Minibinder variants against an acyl-CoA thioesterase

The target is an acyl-CoA thioesterase from Thiotrichaceae.

Target sequence: MPAESKYLDDYRKMQRSDFSHFFDMPTRWGDSDAFGHINNALYSRYYESARVSYFEKAMDMEFKMDSKEGLILADMKIAFLQQLHYPTEMEIGSRVSRLGNSSLVLDAAIFTKGSDTLVNTSRATLVYFDFKGNDKKVIPESARDLICAFEINPPA

Starting binder sequence: GARRAATLRELLLRAFEDNPEVVEQFMKENGLKSAEELLEFLRENADDDEFVLKVPDKDGDVDIMFIINLKELYLLLAD

Here is the predicted structure of the unmutated complex.
């Protein structure tokens, strides 16, 4: 039976239990500034890696994005809740929290490995895009079905 | 016109997602009086269509970074 849809009013208050998908990656020595903090500009790239992993996993079965169409980032916000340092193992949860006609919202959060420490959160709007036609496209029903089947808490 | 400006304002509010005080303070500090002026400011100050803004949140205890891809944001308006 489907779980009740969950779209958080406060994206800064995500929990590990909100996510069906996690992507593990380490911080790298070169990611740090001279003061030992991870450069804020790199968090969007961490989330990008997790986002690629998420959609590869969620859509791997029958529908895969190819060079003809895909999701592109329209906007993103990132909340910096606690500092990251080198070395740290990150677990990055990702979840589609809202499905629109040609867009979706992807929520994500960074936890330190082996803990419930919430370091960072993000909320991103992605647009489904036809690269050949150079225009947005309605998200295919098969892709919607795959995302909804993948998520423990279905998107809104 | 005014209809286009209202629609653009709605999209900017989506990008800032319930942070109207941040948008209002930013516009005041930069002398911007309309959504159209704000969008032109963002376009003029974007690096290859991307605008990045980092500000404290409403409560002031954490920083929020906004990343806005202007061409892609306009796709949400297009027919």
């Amino acid at each position: 039976m489907p779980a009740e849809s969950k779209y958080l009013d406060d994206y800064r208050k995500m929990q590990r239990s909100d996510f069906s998908h996690f992507f593990d990656m380490p911080t790298r020595w070169g990611d740090s500034d001279a003061f030992g903090h991870i450069n804020n500009a790199l968090y969007s790239r961490y989330y990008e890696s997790a986002r690629v992993s998420y959609f590869e996993k969620a859509m791997d079965m029958e529908f895969k994005m190819d060079s003809k169409e895909g999701l592109i980032l329209a906007d993103m916000k990132i909340a910096f809740l606690q500092q990251l340092h080198y070395p740290t193992e990150m677990e990055i949860g990702s979840r589609v929290s809202r499905l629109g006609n040609s867009s979706l919202v992807l929520d994500a959060a960074i936890f330190t490995k082996g803990s419930d420490t919430l370091v960072n959160t993000s909320r991103a709007t992605l647009v489904y895009f036809d690269f050949k036609g150079n225009d947005k496209k309605v998200i295919p029903e098969s892709a919607r079905d795959l995302i909804c089947a993948f998520e423990i808490n279905p998107p809104a | 016109g005014a209809r286009r400006a209202a629609t653009l304002r709605e999209l900017l509010l989506r990008a800032f997602e319930d942070n109207p005080e941040v948008v209002e303070q930013f516009m005041k500090e930069n002398g911007l009086k309309s959504a159209e002026e704000l969008l032109e400011f963002l376009r003029e100050n974007a690096d290859d269509d991307e605008f990045v803004l980092k500000v404290p949140d409403k409560d002031g205890d954490v920083d929020i970074m906004f990343i806005i891809n202007l061409k892609e944001l306009y796709l949400l308006l297009a027919d």

All structures and binding effects here are predictions from modelled interfaces, not measurements.

1. In this binder, F to H at position 66 is predicted to reduce binding sharply. F66, in the binder's second strand, rests against target K77. Histidine keeps that contact and adds a hydrogen bond to target D75, while contacts shuffle along the binder's fourth helix. The larger, less polar ring may suit the long side chain of K77 better.

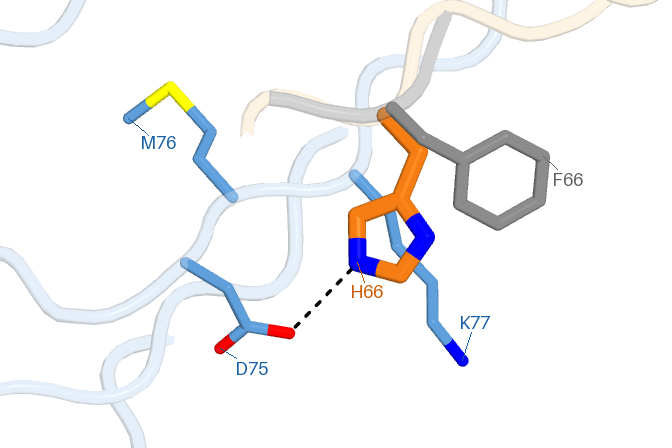
F to H at position 66 beside target D75, M76 and K77, with the old side chain in gray, the new one in orange and target residues in blue. The close-ups each come from a single predicted structure, whose polar contacts are dashed; the description keeps to bonds found in a majority of the models.

2. Swap in E to P at position 17 and the design ends up a far weaker binder in the model. E17 sits in a loop and hydrogen bonds to target Y7. The proline variant cannot be placed reliably on the target. Proline has no polar side chain and restricts the backbone, and either could be the cause.

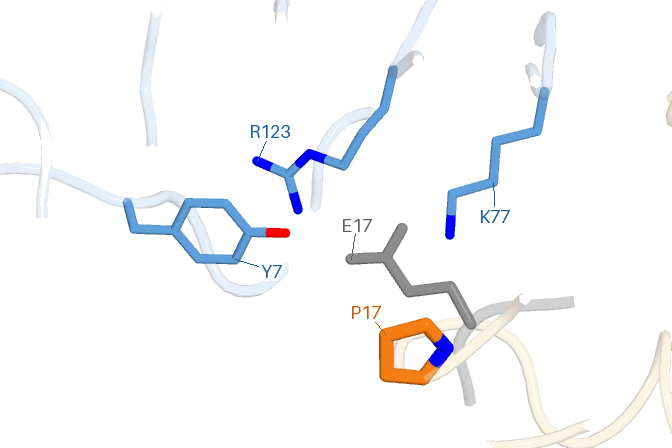
E to P at position 17, overlaid on the earlier pose, with target Y7, K77 and R123.

3. Predicted affinity goes down with D to P at position 79. This last residue of the binder only grazes target K136, and proline makes no lasting contact. Binder L75 also loses target V127. The acidic end may be mildly useful near the lysine, or proline may disturb the preceding helix.

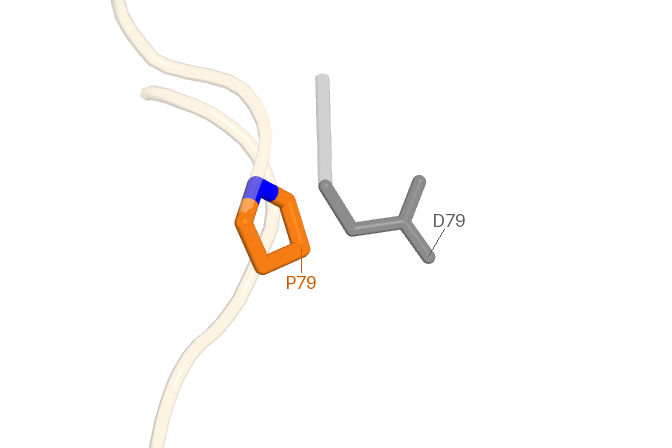
D to P at position 79, with no target residue close enough to show.

4. In this binder, K to L at position 54 is predicted to reduce binding. K54, in the first strand, brushes target N40 and F80. Leucine settles against neither, and binder L75 again leaves target V127. These small changes give no clear explanation.

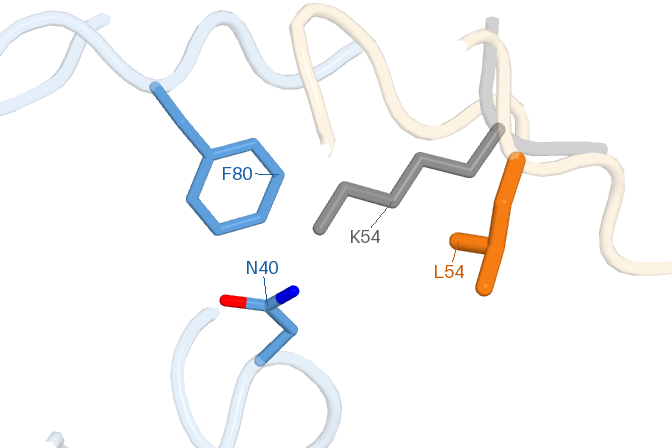
K to L at position 54, with target N40 and F80.

5. Swap in V to Y at position 62 and the expected result is a much weaker binder. V62 lies against target L81 from the loop leading into the second strand. With tyrosine, the model finds no dependable binding arrangement. A compact aliphatic group plausibly fits beside the leucine where a large ring does not.

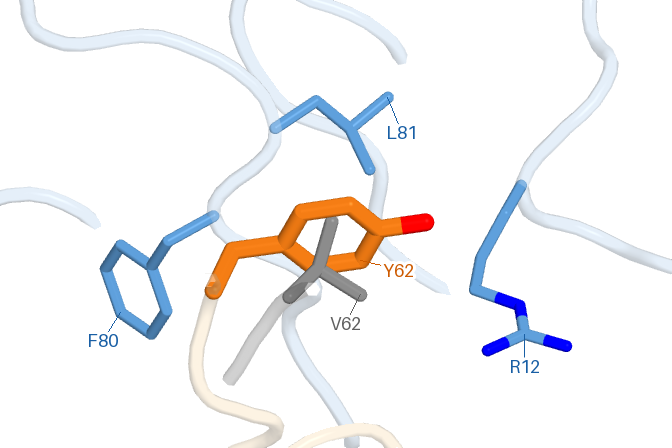
V to Y at position 62, with target R12, F80 and L81.

6. Predicted affinity drops steeply with M to L at position 65. Binder M65 pairs its backbone with target I78, and its side chain touches both I78 and F80. Leucine keeps the pairing and F80 but loses the side-chain contact with I78. The binder shifts, and its fourth helix gives up contacts with target I72, L73 and V127. Methionine's flexible, unbranched chain probably fits this spot better.

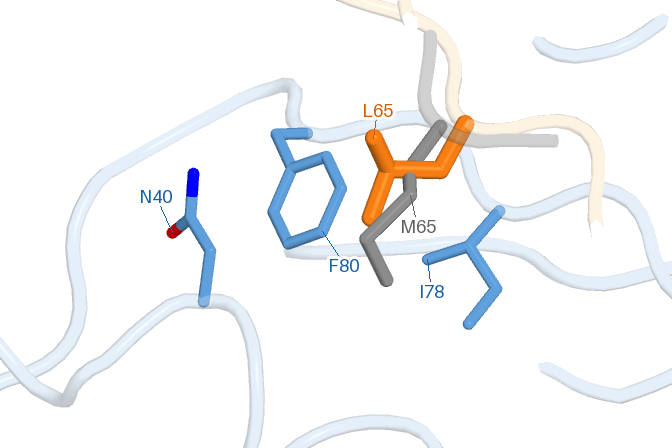
M to L at position 65, with target N40, I78 and F80.

7. In this binder, E to D at position 17 is predicted to boost binding. Where glutamate hydrogen bonds to target Y7, aspartate nestles against K6 and Y7 and hydrogen bonds to the backbone of Y7 and L8. Binder D57 and V62 also gain contact with target Y11. The shorter side chain seems to hold its acid group at a better distance from the target backbone. This becomes the best design so far.

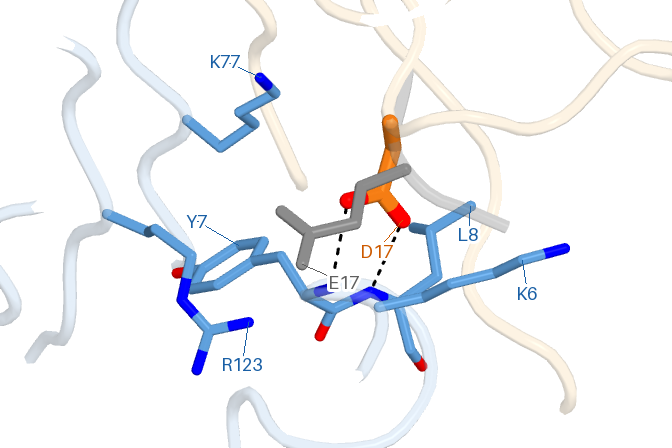
E to D at position 17, with target K6, Y7, L8, K77 and R123.

8. Swap in A to L at position 78 and the design is modelled as a weaker binder. A78, in the binder's tail, lightly touches target N134. L78 instead makes a backbone hydrogen bond to target K136, while binder D57 stops leaning on target Y11. The added bulk finds no hydrophobic partner, though the contacts do not fully explain the loss.

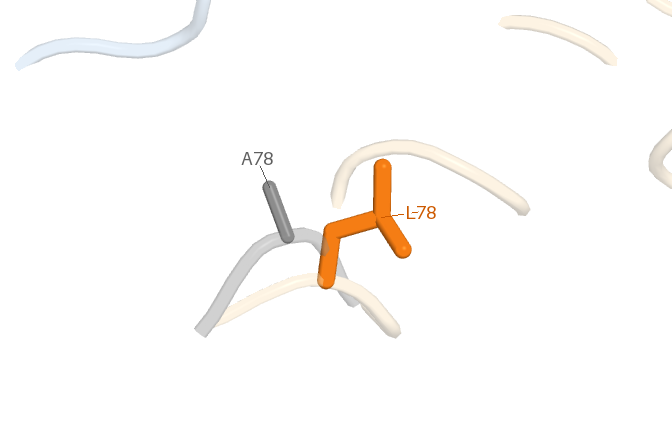
A to L at position 78, with the earlier binder overlaid on the new pose.

9. Predicted affinity goes up with G to K at position 60. Neither residue holds a contact with the target, but the binder repositions and its first helix engages. Binder R3 forms a salt bridge with target D135, R14 hydrogen bonds to target T125, and A15 makes a backbone hydrogen bond to target K77. The contacts of binder D57 and V62 with target Y11 disappear. The effect looks indirect, perhaps acting through loop shape or charge. With D17 and K60, this is now the best design so far.

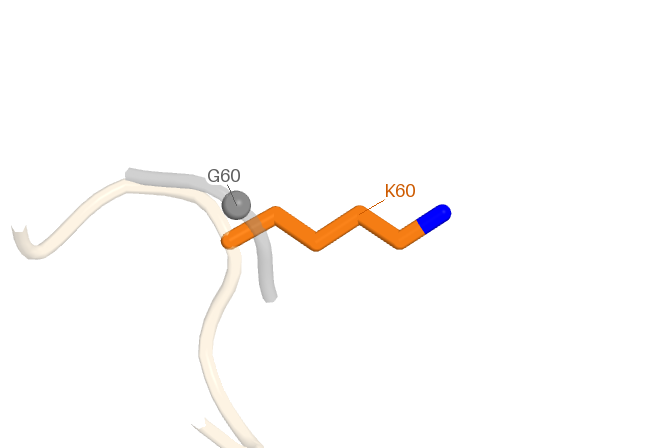
G to K at position 60, with no target residue close enough to show.

10. In this binder, E to D at position 72 is predicted to reduce binding severely. E72, in the fourth helix, lies against target L73 and hydrogen bonds to its backbone. The aspartate variant has no trustworthy placement. The charge is unchanged, so the likely problem is shorter reach or aspartate's poorer fit in a helix.

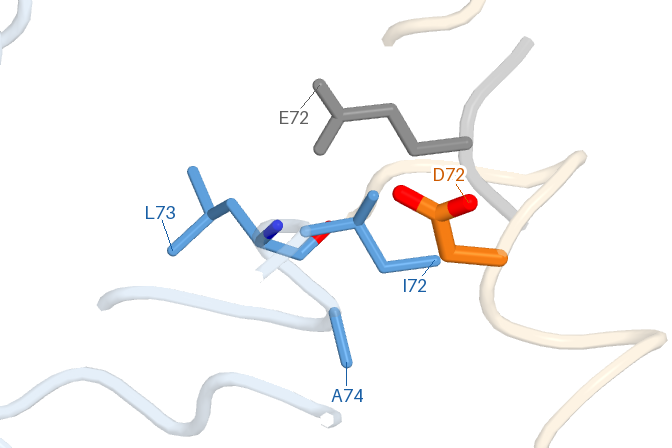
E to D at position 72, with target I72, L73 and A74.

11. Swap in N to D at position 69 and the prediction is a far weaker binder. N69, in the second strand, bonds to the backbone of target L73 and A74 in the starting design but has no stable contact in the best design so far. With aspartate, the whole pose becomes uncertain. Contacts do not explain this, though an extra negative charge near binder E72 could be unfavorable.

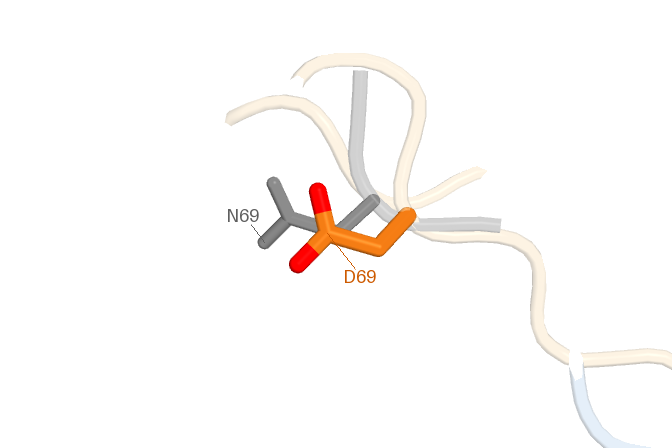
N to D at position 69, with the variant overlaid on the earlier pose.

12. Predicted affinity falls sharply when F to H at position 66 is made in the best design so far. F66 now lies across both target D75 and K77, and with histidine the model cannot settle on a complex. The loss in both backgrounds suggests that a nonpolar ring serves this site better, despite its charged neighbors.

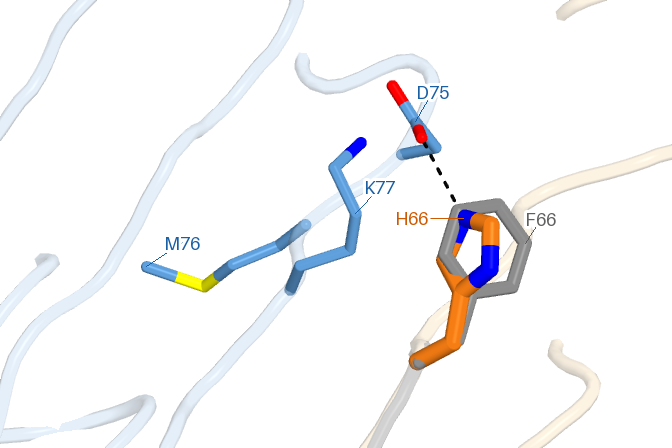
F to H at position 66, with target D75, M76 and K77.

13. In this binder, L to A at position 75 is predicted to reduce binding greatly. From the fourth helix, L75 covers target I72 and F129, whereas alanine reaches only F129. The binder moves, making some new contacts but losing the R3 salt bridge to target D135 and the backbone bonds from R14 and A15 to target K77. This hydrophobic patch appears to need leucine's bulk.

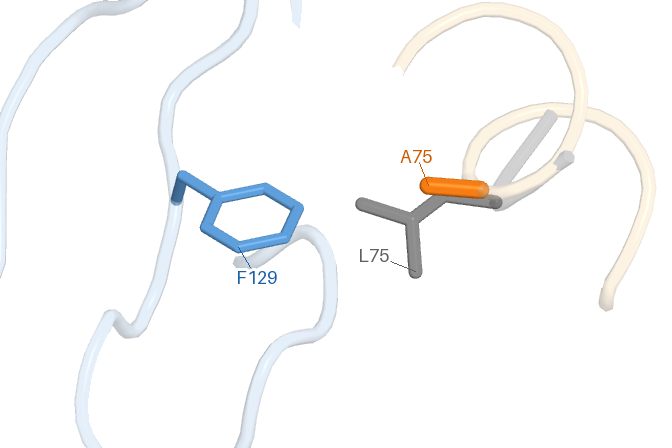
L to A at position 75 beside target F129, with the earlier binder overlaid on the new pose.

14. Swap in D to N at position 57 and the variant is expected to bind about as well as the best design so far. D57 forms a salt bridge with target R12, which neutral asparagine only skims. The bridge seems dispensable, possibly because binder D59 also pairs with R12 in the best design so far. The edit is not carried forward.

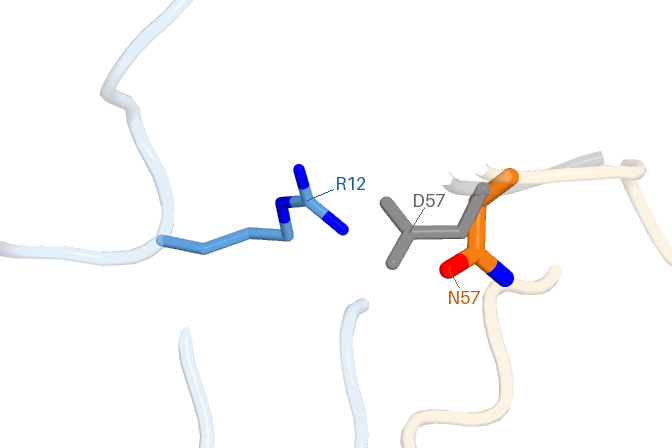
D to N at position 57, with target R12.

15. Predicted affinity goes far down with E to G at position 50. E50, in the first strand, has only a glancing contact with target S44, and glycine has none. Binder D17 and M65 pick up contacts, but R3 loses target D135, and R14 loses target D75 and T125. Glycine may loosen the strand and so unsettle the first helix.

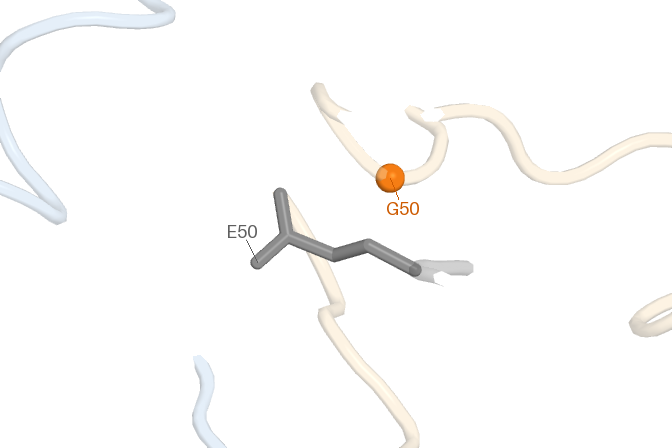
E to G at position 50, with the earlier binder overlaid on the new pose.

16. In this binder, K to P at position 58 is predicted to reduce binding markedly. This loop lysine forms a salt bridge with target D10, although it also lies near the like-charged target R12. Proline holds no contact, and binder R3, A15 and D57 lose interactions too. Both the missing charge and a stiffer loop could contribute.

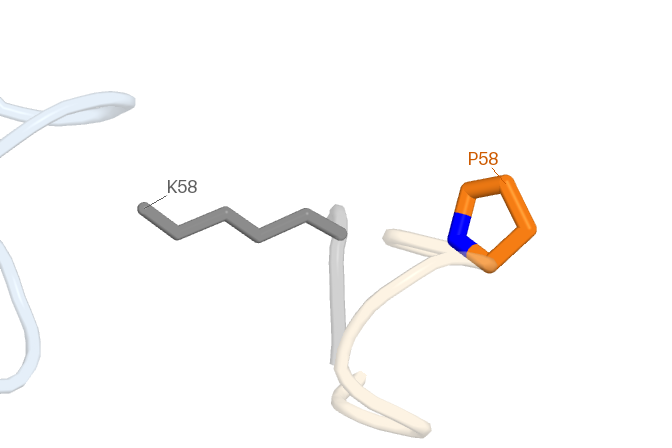
K to P at position 58, with the earlier binder overlaid on the new pose.

17. Swap in K to N at position 58 and the design ends up a weaker binder in the model. Asparagine also gives up the bridge to target D10. The binder shifts so that N69 pairs with the backbone of target A74, while R3 and R14 lose their salt bridges. Since both replacements fare worse, the attraction to D10 probably outweighs any repulsion from target R12.

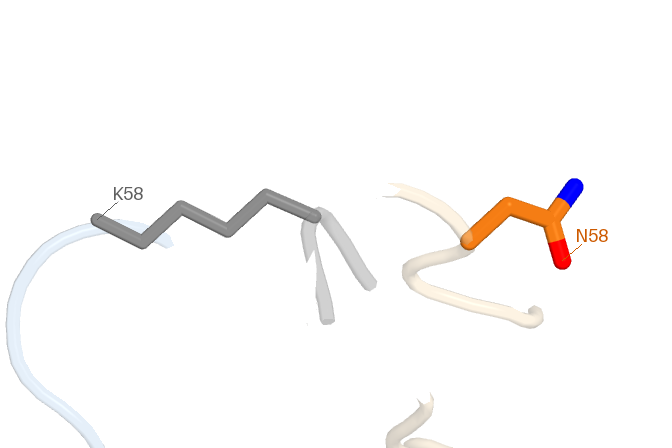
K to N at position 58, with the earlier binder overlaid on the new pose.

18. Predicted affinity drops heavily with L to E at position 76. L76, in the fourth helix, sits among target I72, A74, V127 and F129. Glutamate trades these contacts for a salt bridge with target K136. The pose changes, adding contacts along the second strand but costing bonds from the first helix. An exposed charge pair is apparently a poor substitute for covering this nonpolar surface.

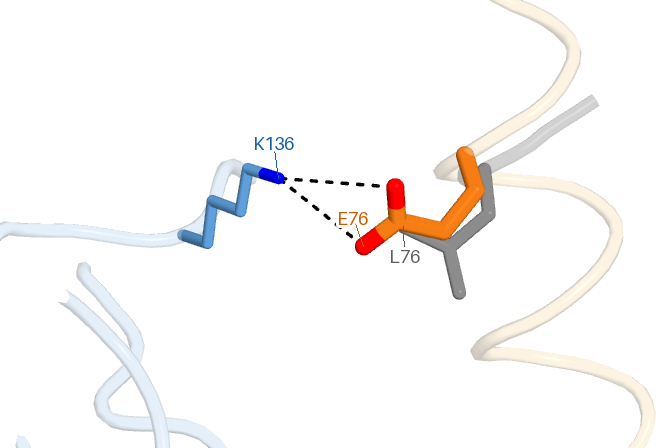
L to E at position 76 beside target K136, with the earlier binder overlaid on the new pose.

The best design overall is variant 9, which combines E to D at position 17 with G to K at position 60. It is predicted to bind far better than the starting design, and its interface is modelled with confidence.

Final binder sequence: GARRAATLRELLLRAFDDNPEVVEQFMKENGLKSAEELLEFLRENADDDEFVLKVPDKDKDVDIMFIINLKELYLLLAD

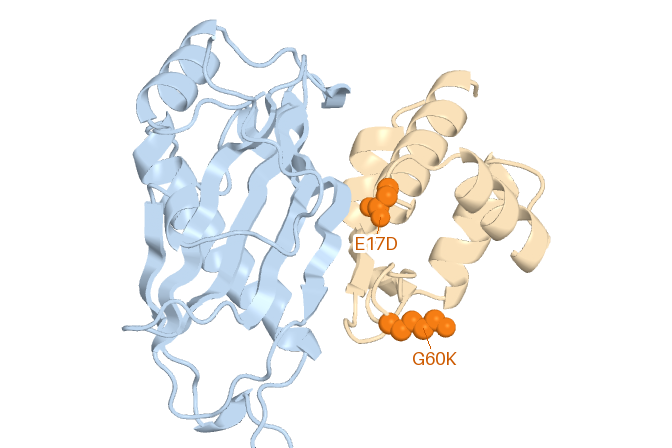
The final complex, with the target in pale blue, the binder in pale orange and the side chains that differ from the start as orange spheres.

The predictions favor a binder that extends the target's sheet, with the backbones of binder D63, M65 and I67 paired to target F80, I78 and M76. Along this stretch they prefer a compact valine at 62, a flexible methionine at 65 and a nonpolar ring at 66. In the fourth helix, they favor leucines at 75 and 76 over the patch formed by target I72, A74, V127 and F129, and a glutamate at 72 long enough to reach the backbone of target L73.

Around this core, the modelled interface relies on matched charges. Binder K58 meets target D10, while R3 and R14 meet target D135 and D75. Aspartate is preferred at binder position 17, where it pairs with target K77 in the final pose, and lysine is preferred to glycine at 60 despite making no lasting contact. The charge at 57 appears optional.

The predictions argue against shrinking L75, charging L76 or N69, and enlarging V62 or A78. They also disfavor proline at 17, 58 or 79, glycine at 50 and leucine at 54, even though several of these binder positions hardly meet the target.